# Shaping a minibinder against a YlbF family regulator

Our target was a YlbF family regulator from Veillonellaceae, or possibly one domain of it.

The target sequence: MNIYDQAYELAKAIKTSEEMQRLDAAAEKLKENDEAKKMVKEYLTEQMKADYARMMGQKEDGEKYRKLQEMAVLVSNNSTAQEYLQAFLRWQQVAGDVQKIVGEAMMQGTDVLELEKQ

The starting design, a 92-residue helical minibinder: SLLEDLLIFFFMLAKRLIRDLNPEAKKAMYGVIRKLVDVAESGESQETQERKMREIGRKGIREAKTKEARVAAFQLPQLYKQLVRLYFKAQQ

This is the structural model for those sequences.
């Protein structure tokens, strides 16, 4: 079995998956709707900022939390934005699971290197 | 911008990779993610960015205290090198 051939088959499975097809379809609609695109981009950006702040030990800001909730409502009320966000999150779950499977396999032979690790 | 869009997408993937780590390991991996993002935003060449990301990964692997943290430290640079490759391909 050639692992490079299997890697190309995995890439093909990813590109043809229901999750990727749904994300692609939602993305095409998003390209045609500047309002929805802005909503999704702003929401994801603010989520990233909030996650960075939490990572850095900042206490949660009530006003920023309220802003995120308001943005989530706006996204949920815009069908194009909501559809994209749902497809994006579903795709991220699949992508993460695949990467964990592959990553764990790649690390198998390196366990011996941990014998004297501090 | 394209870089910002890629950073958002890849950060969401990175969060999933570290979701189940214990709190100490998760904090360490957020440190790894921050260093990788800094490199991606550096404006340096593709070759230099990828080299620095490999170095960040090697250090993260050496410092990891659990098998799960080692897997994450291995995977995170791989993920961000894909971001770098996509970004520079789009600039051509």
């Amino acid at each position: 079995m050639n692992i490079y051939d299997q890697a190309y088959e995995l890439a093909k499975a990813i590109k043809t998956s229901e999750e990727m097809q749904r994300l692609d379809a939602a993305a095409e609609k998003l390209k045609e709707n500047d309002e929805a695109k802005k909503m999704v981009k702003e929401y994801l950006t603010e989520q990233m900022k909030a996650d960075y702040a939490r990572m850095m030990g900042q206490k949660e800001d009530g006003e920023k939390y309220r802003k995120l909730q308001e943005m989530a409502v706006l996204v949920s009320n815009n069908s194009t934005a909501q559809e994209y966000l749902q497809a994006f999150l579903r795709w991220q779950q699949v992508a993460g699971d695949v990467q964990k499977i592959v990553g764990e396999a790649m690390m198998q032979g390196t366990d011996v290197l941990e014998l004297e690790k501090q | 911008s394209l870089l910002e869009d890629l950073l958002i997408f890849f950060f969401m993937l990175a969060k999933r990779l570290i979701r189940d780590l214990n709190p100490e390991a998760k904090k360490a991996m957020y440190g790894v993610i921050r260093k990788l993002v800094d490199v991606a935003e550096s404006g340096e060449s593709q070759e230099t960015q990828e080299r620095k990301m490999r170095e960040i990964g090697r250090k993260g692997i050496r410092e990891a205290k659990t098998k799960e943290a080692r897997v994450a430290a291995f995977q995170l640079p791989q993920l961000y090198k894909q971001l770098v490759r996509l970004y520079f391909k789009a600039q051509q």

The site lay mainly on two helical stretches of the target, K41 to M56 and F88 to M107, where methionines and aromatic rings sat among polar and charged side chains. Every structure and outcome here was predicted by computer, and none was checked by experiment. Each step mutated the best design so far, which we'll call the parent.

## 1. R16→E and L79→A

On binder helix 1, R16 touched the target's Q93 and G96 and formed a salt bridge with D97. On helix 4, L79 grazed target Q99. Together, R16→E and L79→A left a stronger predicted binder, and both were kept.

E16 lay against target Q92 and Q93, while A79 made no lasting contact. Neither mutation could be credited alone.

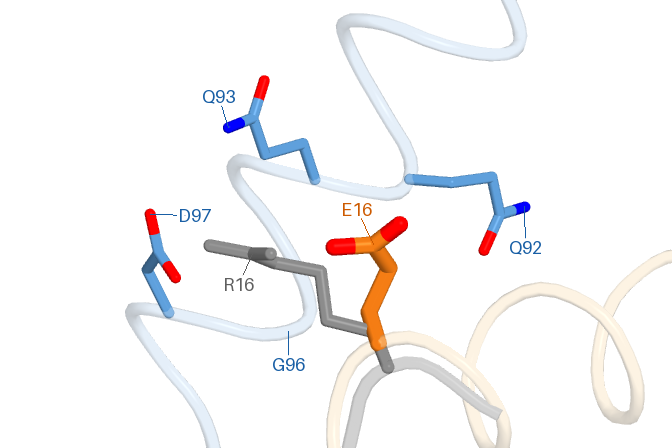
R16→E near target Q92, Q93, G96 and D97, with the old side chain gray, the new one orange and target residues blue. Each close-up shows one of several predicted models, with close polar atoms joined by dashes; the description keeps to bonds found in a majority of the models.

## 2. Q75→N

Q75, on binder helix 4, hydrogen-bonded to the backbone of target Q99 and touched G103. With Q75→N included, the design was predicted to outbind the parent, and it took over.

N75 rested against Q99, with a backbone hydrogen bond to it. The shorter amide probably fitted better beside the target helix.

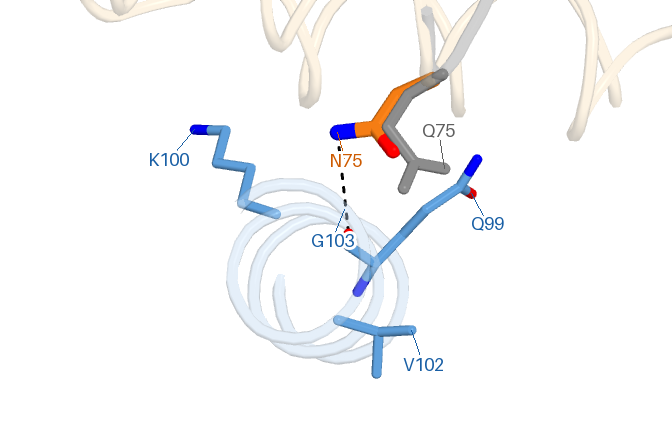
Q75→N beside target Q99, K100, V102 and G103.

## 3. R34→A

On binder helix 2, R34 leaned on target Y52 and M56. Carrying R34→A, the design was essentially unchanged in predicted binding, so the parent stayed.

Alanine reached only M56, suggesting that arginine's length and charge offered little net benefit here.

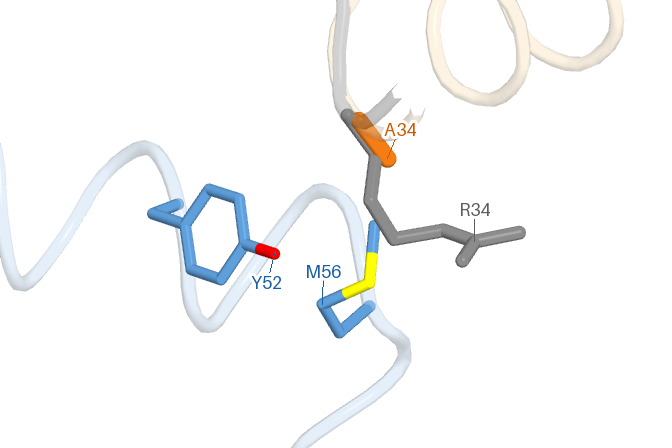
R34→A beside target Y52 and M56.

## 4. E16→A

The binder's E16 touched target Q92 and Q93 and made a backbone hydrogen bond to K100. The computed effect of E16→A on binding was unfavorable, and glutamate remained.

Alanine kept the backbone bond but lost both glutamines, so something about the glutamate side chain apparently mattered.

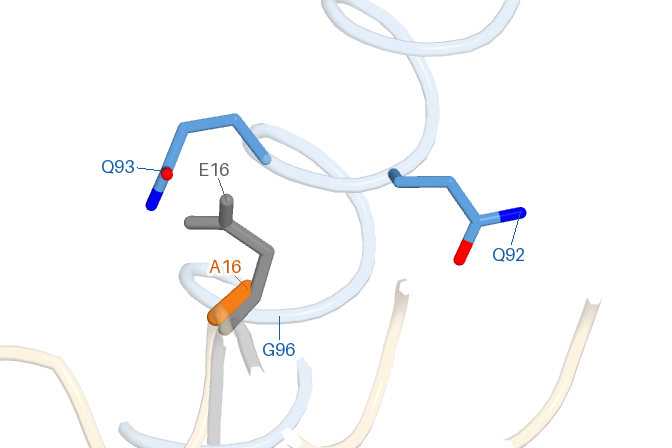
E16→A near target Q92, Q93 and G96.

## 5. E16→Y

Next, that same glutamate, lying against target Q92 and Q93, became tyrosine. E16→Y came out as affinity-reducing in the prediction and was dropped.

Tyrosine preserved the packing and the backbone bond, so contacts alone did not explain the loss. Perhaps glutamate's negative charge suited a neighborhood that included target K100.

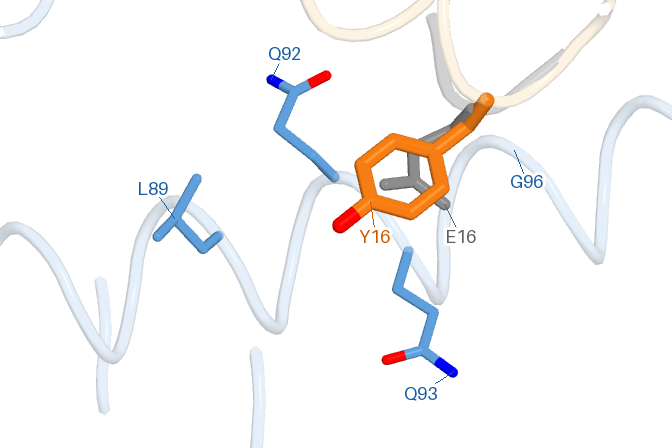
E16→Y near target L89, Q92, Q93 and G96.

## 6. R19→H and D20→W

At the end of binder helix 1, R19 formed a salt bridge with target D97, close to the like charge of K100. In the adjoining binder loop, D20 paired with that lysine. With R19→H and D20→W, predicted binding went down, and neither was kept.

H19 had no stable partner, W20 lay against K100, and binder E16 lost its backbone bond. Removing the salt bridges was a likely cause, though each mutation's share was unknown.

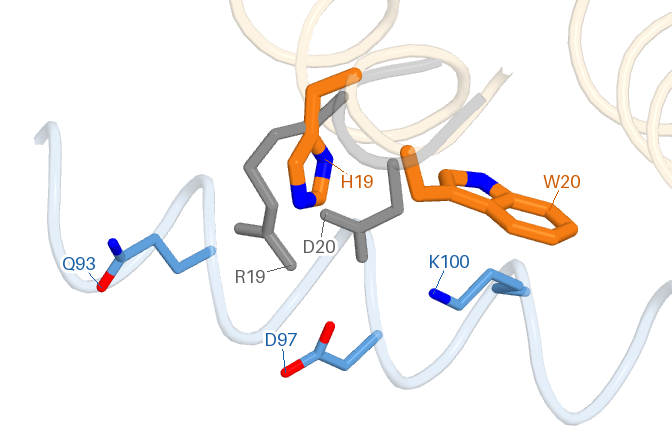
R19→H and D20→W near target Q93, D97 and K100.

## 7. I8→A, R62→A and Q78→F

I8, on binder helix 1, nestled against target L44, T45 and M48. R62, on helix 3, made a backbone hydrogen bond to target Q118, and Q78, on helix 4, brushed target Q99. I8→A, R62→A and Q78→F left a weaker predicted binder and were discarded.

A8 no longer reached T45, A62 lost its bond and only skimmed target E114, and F78 remained peripheral. Thinner packing at position 8 may have contributed, but it was not tested alone.

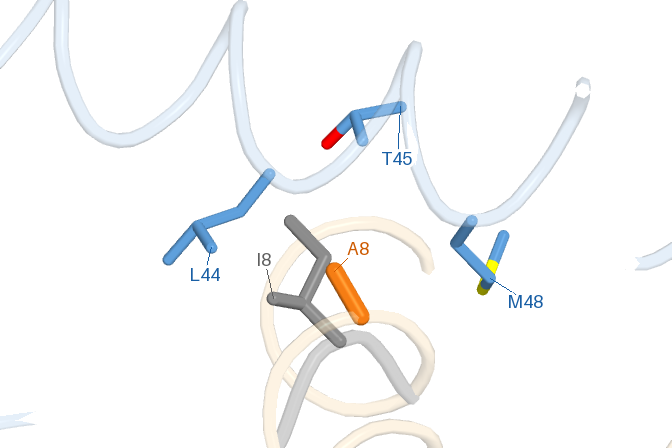
I8→A beside target L44, T45 and M48.

## 8. R70→E

R70, on binder helix 4, rested on target M107. With R70→E, the design was expected to track the parent closely, and arginine stayed.

Glutamate gave up that contact and sat near the like charge of target D111. Both looked unhelpful, so this edge of the interface was probably forgiving.

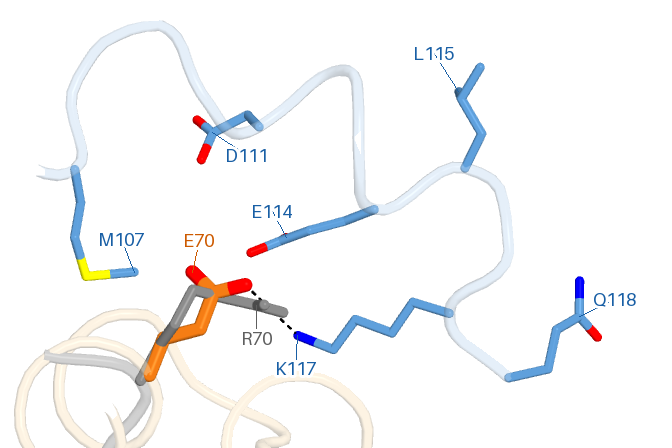
R70→E near target M107, D111 and E114.

## 9. R34→V

We return to binder R34, which touched target Y52 and M56. Carrying R34→V, the design was greatly improved in predicted binding and became the parent.

Valine contacted target Y52, M55 and M56. Binder helix 1 also adjusted: E4, L7 and F9 picked up target K41, M48 and W91, respectively, while I8 lost M48. A compact, branched hydrophobe plausibly filled this patch better than tiny alanine or long, charged arginine.

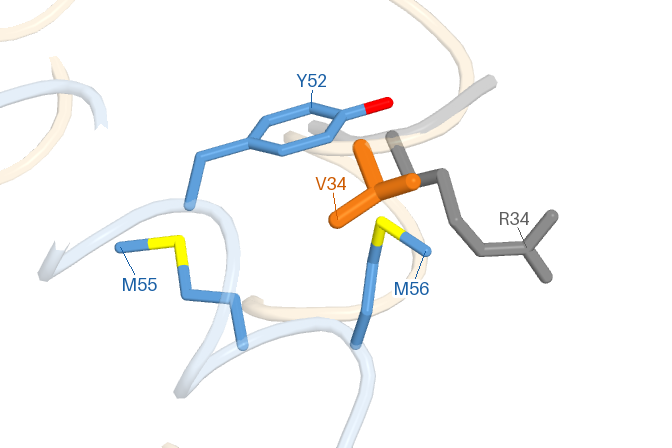
R34→V beside target Y52, M55 and M56.

## 10. Y30→I

One turn away on binder helix 2, Y30 hydrogen-bonded to target R54 and lay against M55. The modelled effect of Y30→I on binding was strongly unfavorable, and the parent stood.

Isoleucine held M55 but lost R54, and the contacts just gained by binder E4, L7 and F9 disappeared. A polar link to R54 may have helped seat the whole binder.

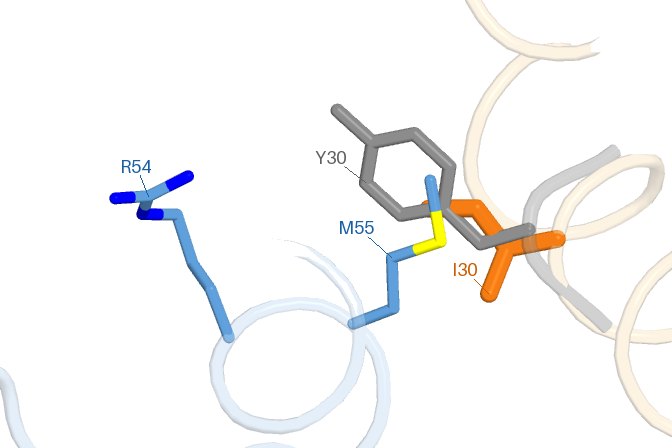
Y30→I beside target R54 and M55.

## 11. M12→E

M12, on binder helix 1, touched target Q47, F88 and Q92. M12→E was computed to be about affinity-neutral, leaving the parent in place.

Glutamate lay against target F88, L89 and Q92 but approached the negative D51. Binder I8 regained target M48, while F9 lost W91 and its backbone bond to Q92. Gains and losses may have cancelled.

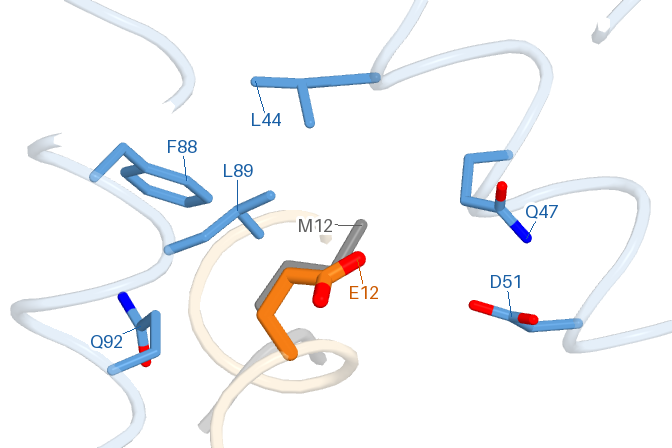
M12→E near target Q47, D51, F88, L89 and Q92.

## 12. M12→E, Y30→E and V37→K

Here M12→E came with Y30→E and V37→K. Binder M12 still touched target Q47, F88 and Q92; on helix 2, Y30 engaged target R54 and M55, and V37 touched Y52. Predicted binding went up, and all three were carried forward.

E12 contacted target F88 and Q92, E30 formed a salt bridge with R54 while retaining M55, and K37 stretched across M48 and Y52. Since M12→E alone had been neutral, the helix 2 mutations were likely contributors, though their effects could not be separated.

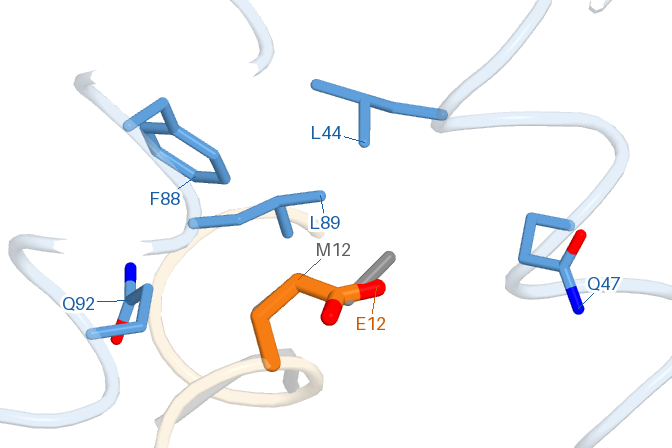
M12→E near target L44, Q47, F88, L89 and Q92.

## 13. I8→M

In this parent, binder I8 touched only target L44. I8→M left a weaker predicted binder and was set aside.

Methionine also touched L44, so the contacts offered no explanation. Isoleucine's stiffer, branched shape may have fitted better.

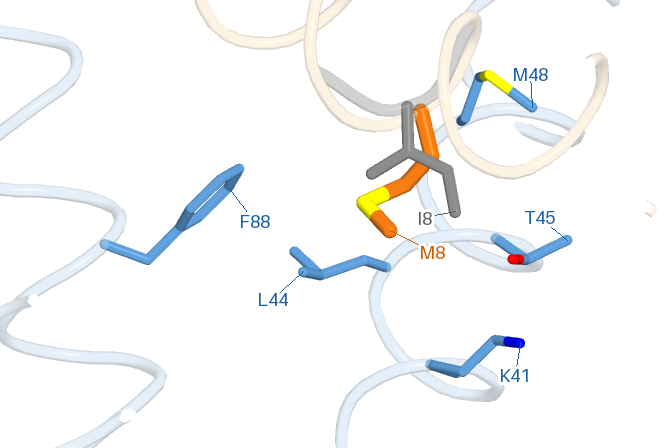
I8→M near target K41, L44, T45 and M48.

## 14. L13→F and E30→W

L13, on binder helix 1, touched target A95 and made a backbone hydrogen bond to Q92. Binder E30 paired with target R54 and rested on M55. With L13→F and E30→W, the design was predicted to underperform the parent, and both were dropped.

F13 additionally reached target G96 and Q99. W30 kept M55 without the salt bridge, and binder F11, K15 and I33 all lost M55. Losing R54 echoed step 10, although phenylalanine's bulk could also have hurt.

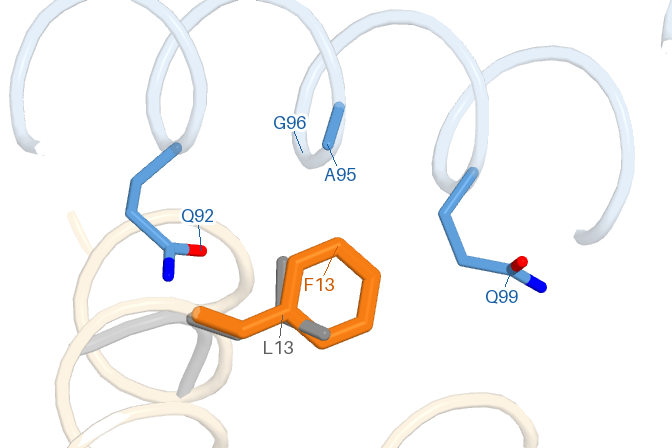
L13→F beside target Q92, A95, G96 and Q99.

## 15. F74→W

F74, on binder helix 4, covered target G103, M106 and M107. Carrying F74→W, the design was about unchanged in predicted binding, so phenylalanine stayed.

Tryptophan held both methionines, and binder V71 picked up G103. Either aromatic ring apparently served.

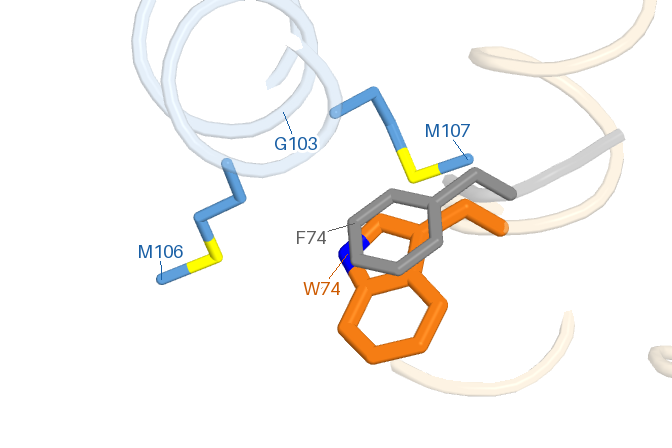
F74→W beside target G103, M106 and M107.

## 16. L7→M, L13→S and E16→Q

Along binder helix 1, L7 touched target M48, L13 engaged Q92 and A95, and E16 met Q92, Q93 and K100. The combined effect of L7→M, L13→S and E16→Q on predicted binding was unfavorable, and none was kept.

M7 and Q16 preserved their predecessors' contacts. S13 traded A95 for an extra hydrogen bond to Q92, and binder N75 lost its backbone bond to target Q99. Lost hydrophobic packing at position 13 or lost charge at 16 could have been responsible.

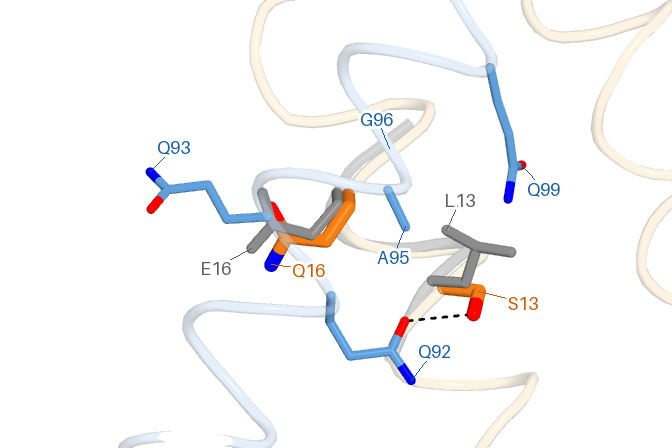
E16→Q and L13→S near target Q92, Q93, A95, G96 and Q99.

## What this target wanted

The best design came from step 12. It carried M12→E, R16→E, Y30→E, R34→V, V37→K, Q75→N and L79→A, and was predicted to bind far better than the start, with a confidently modelled interface.

Its sequence: SLLEDLLIFFFELAKELIRDLNPEAKKAMEGVIVKLKDVAESGESQETQERKMREIGRKGIREAKTKEARVAAFNLPQAYKQLVRLYFKAQQ

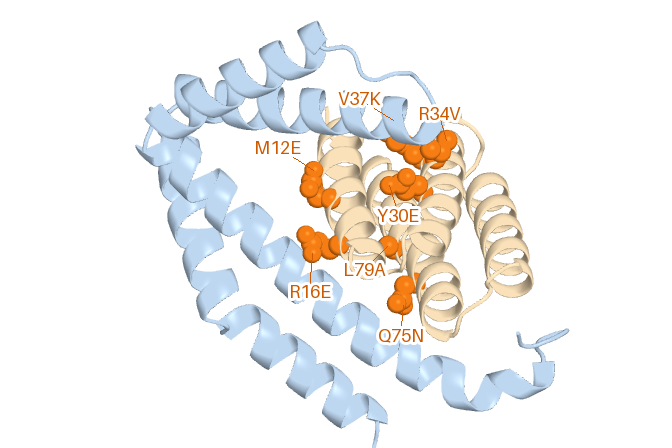
The whole final complex, with the target pale blue, the binder pale orange and side chains that differ from the start as orange spheres.

The clearest preferences lay on binder helix 2. The predictions favored a compact hydrophobe, valine, at position 34 against target Y52, M55 and M56. At position 30 they favored a side chain able to bond with target R54, as tyrosine and glutamate did.

Binder helix 1 bridged the target's two helical stretches. There the predictions favored isoleucine at 8 and glutamate at 16 and, less certainly, leucine at 13 and the salt bridges from R19 and neighboring D20. On helix 4, they favored asparagine at 75 beside target Q99 and accepted phenylalanine or tryptophan at 74 over target M106 and M107. Binder positions 12 and 70 tolerated glutamate.

The predictions argued against giving up the link to target R54, neutralizing binder position 16, or assuming that a larger side chain would help simply because it reached the same partners or more.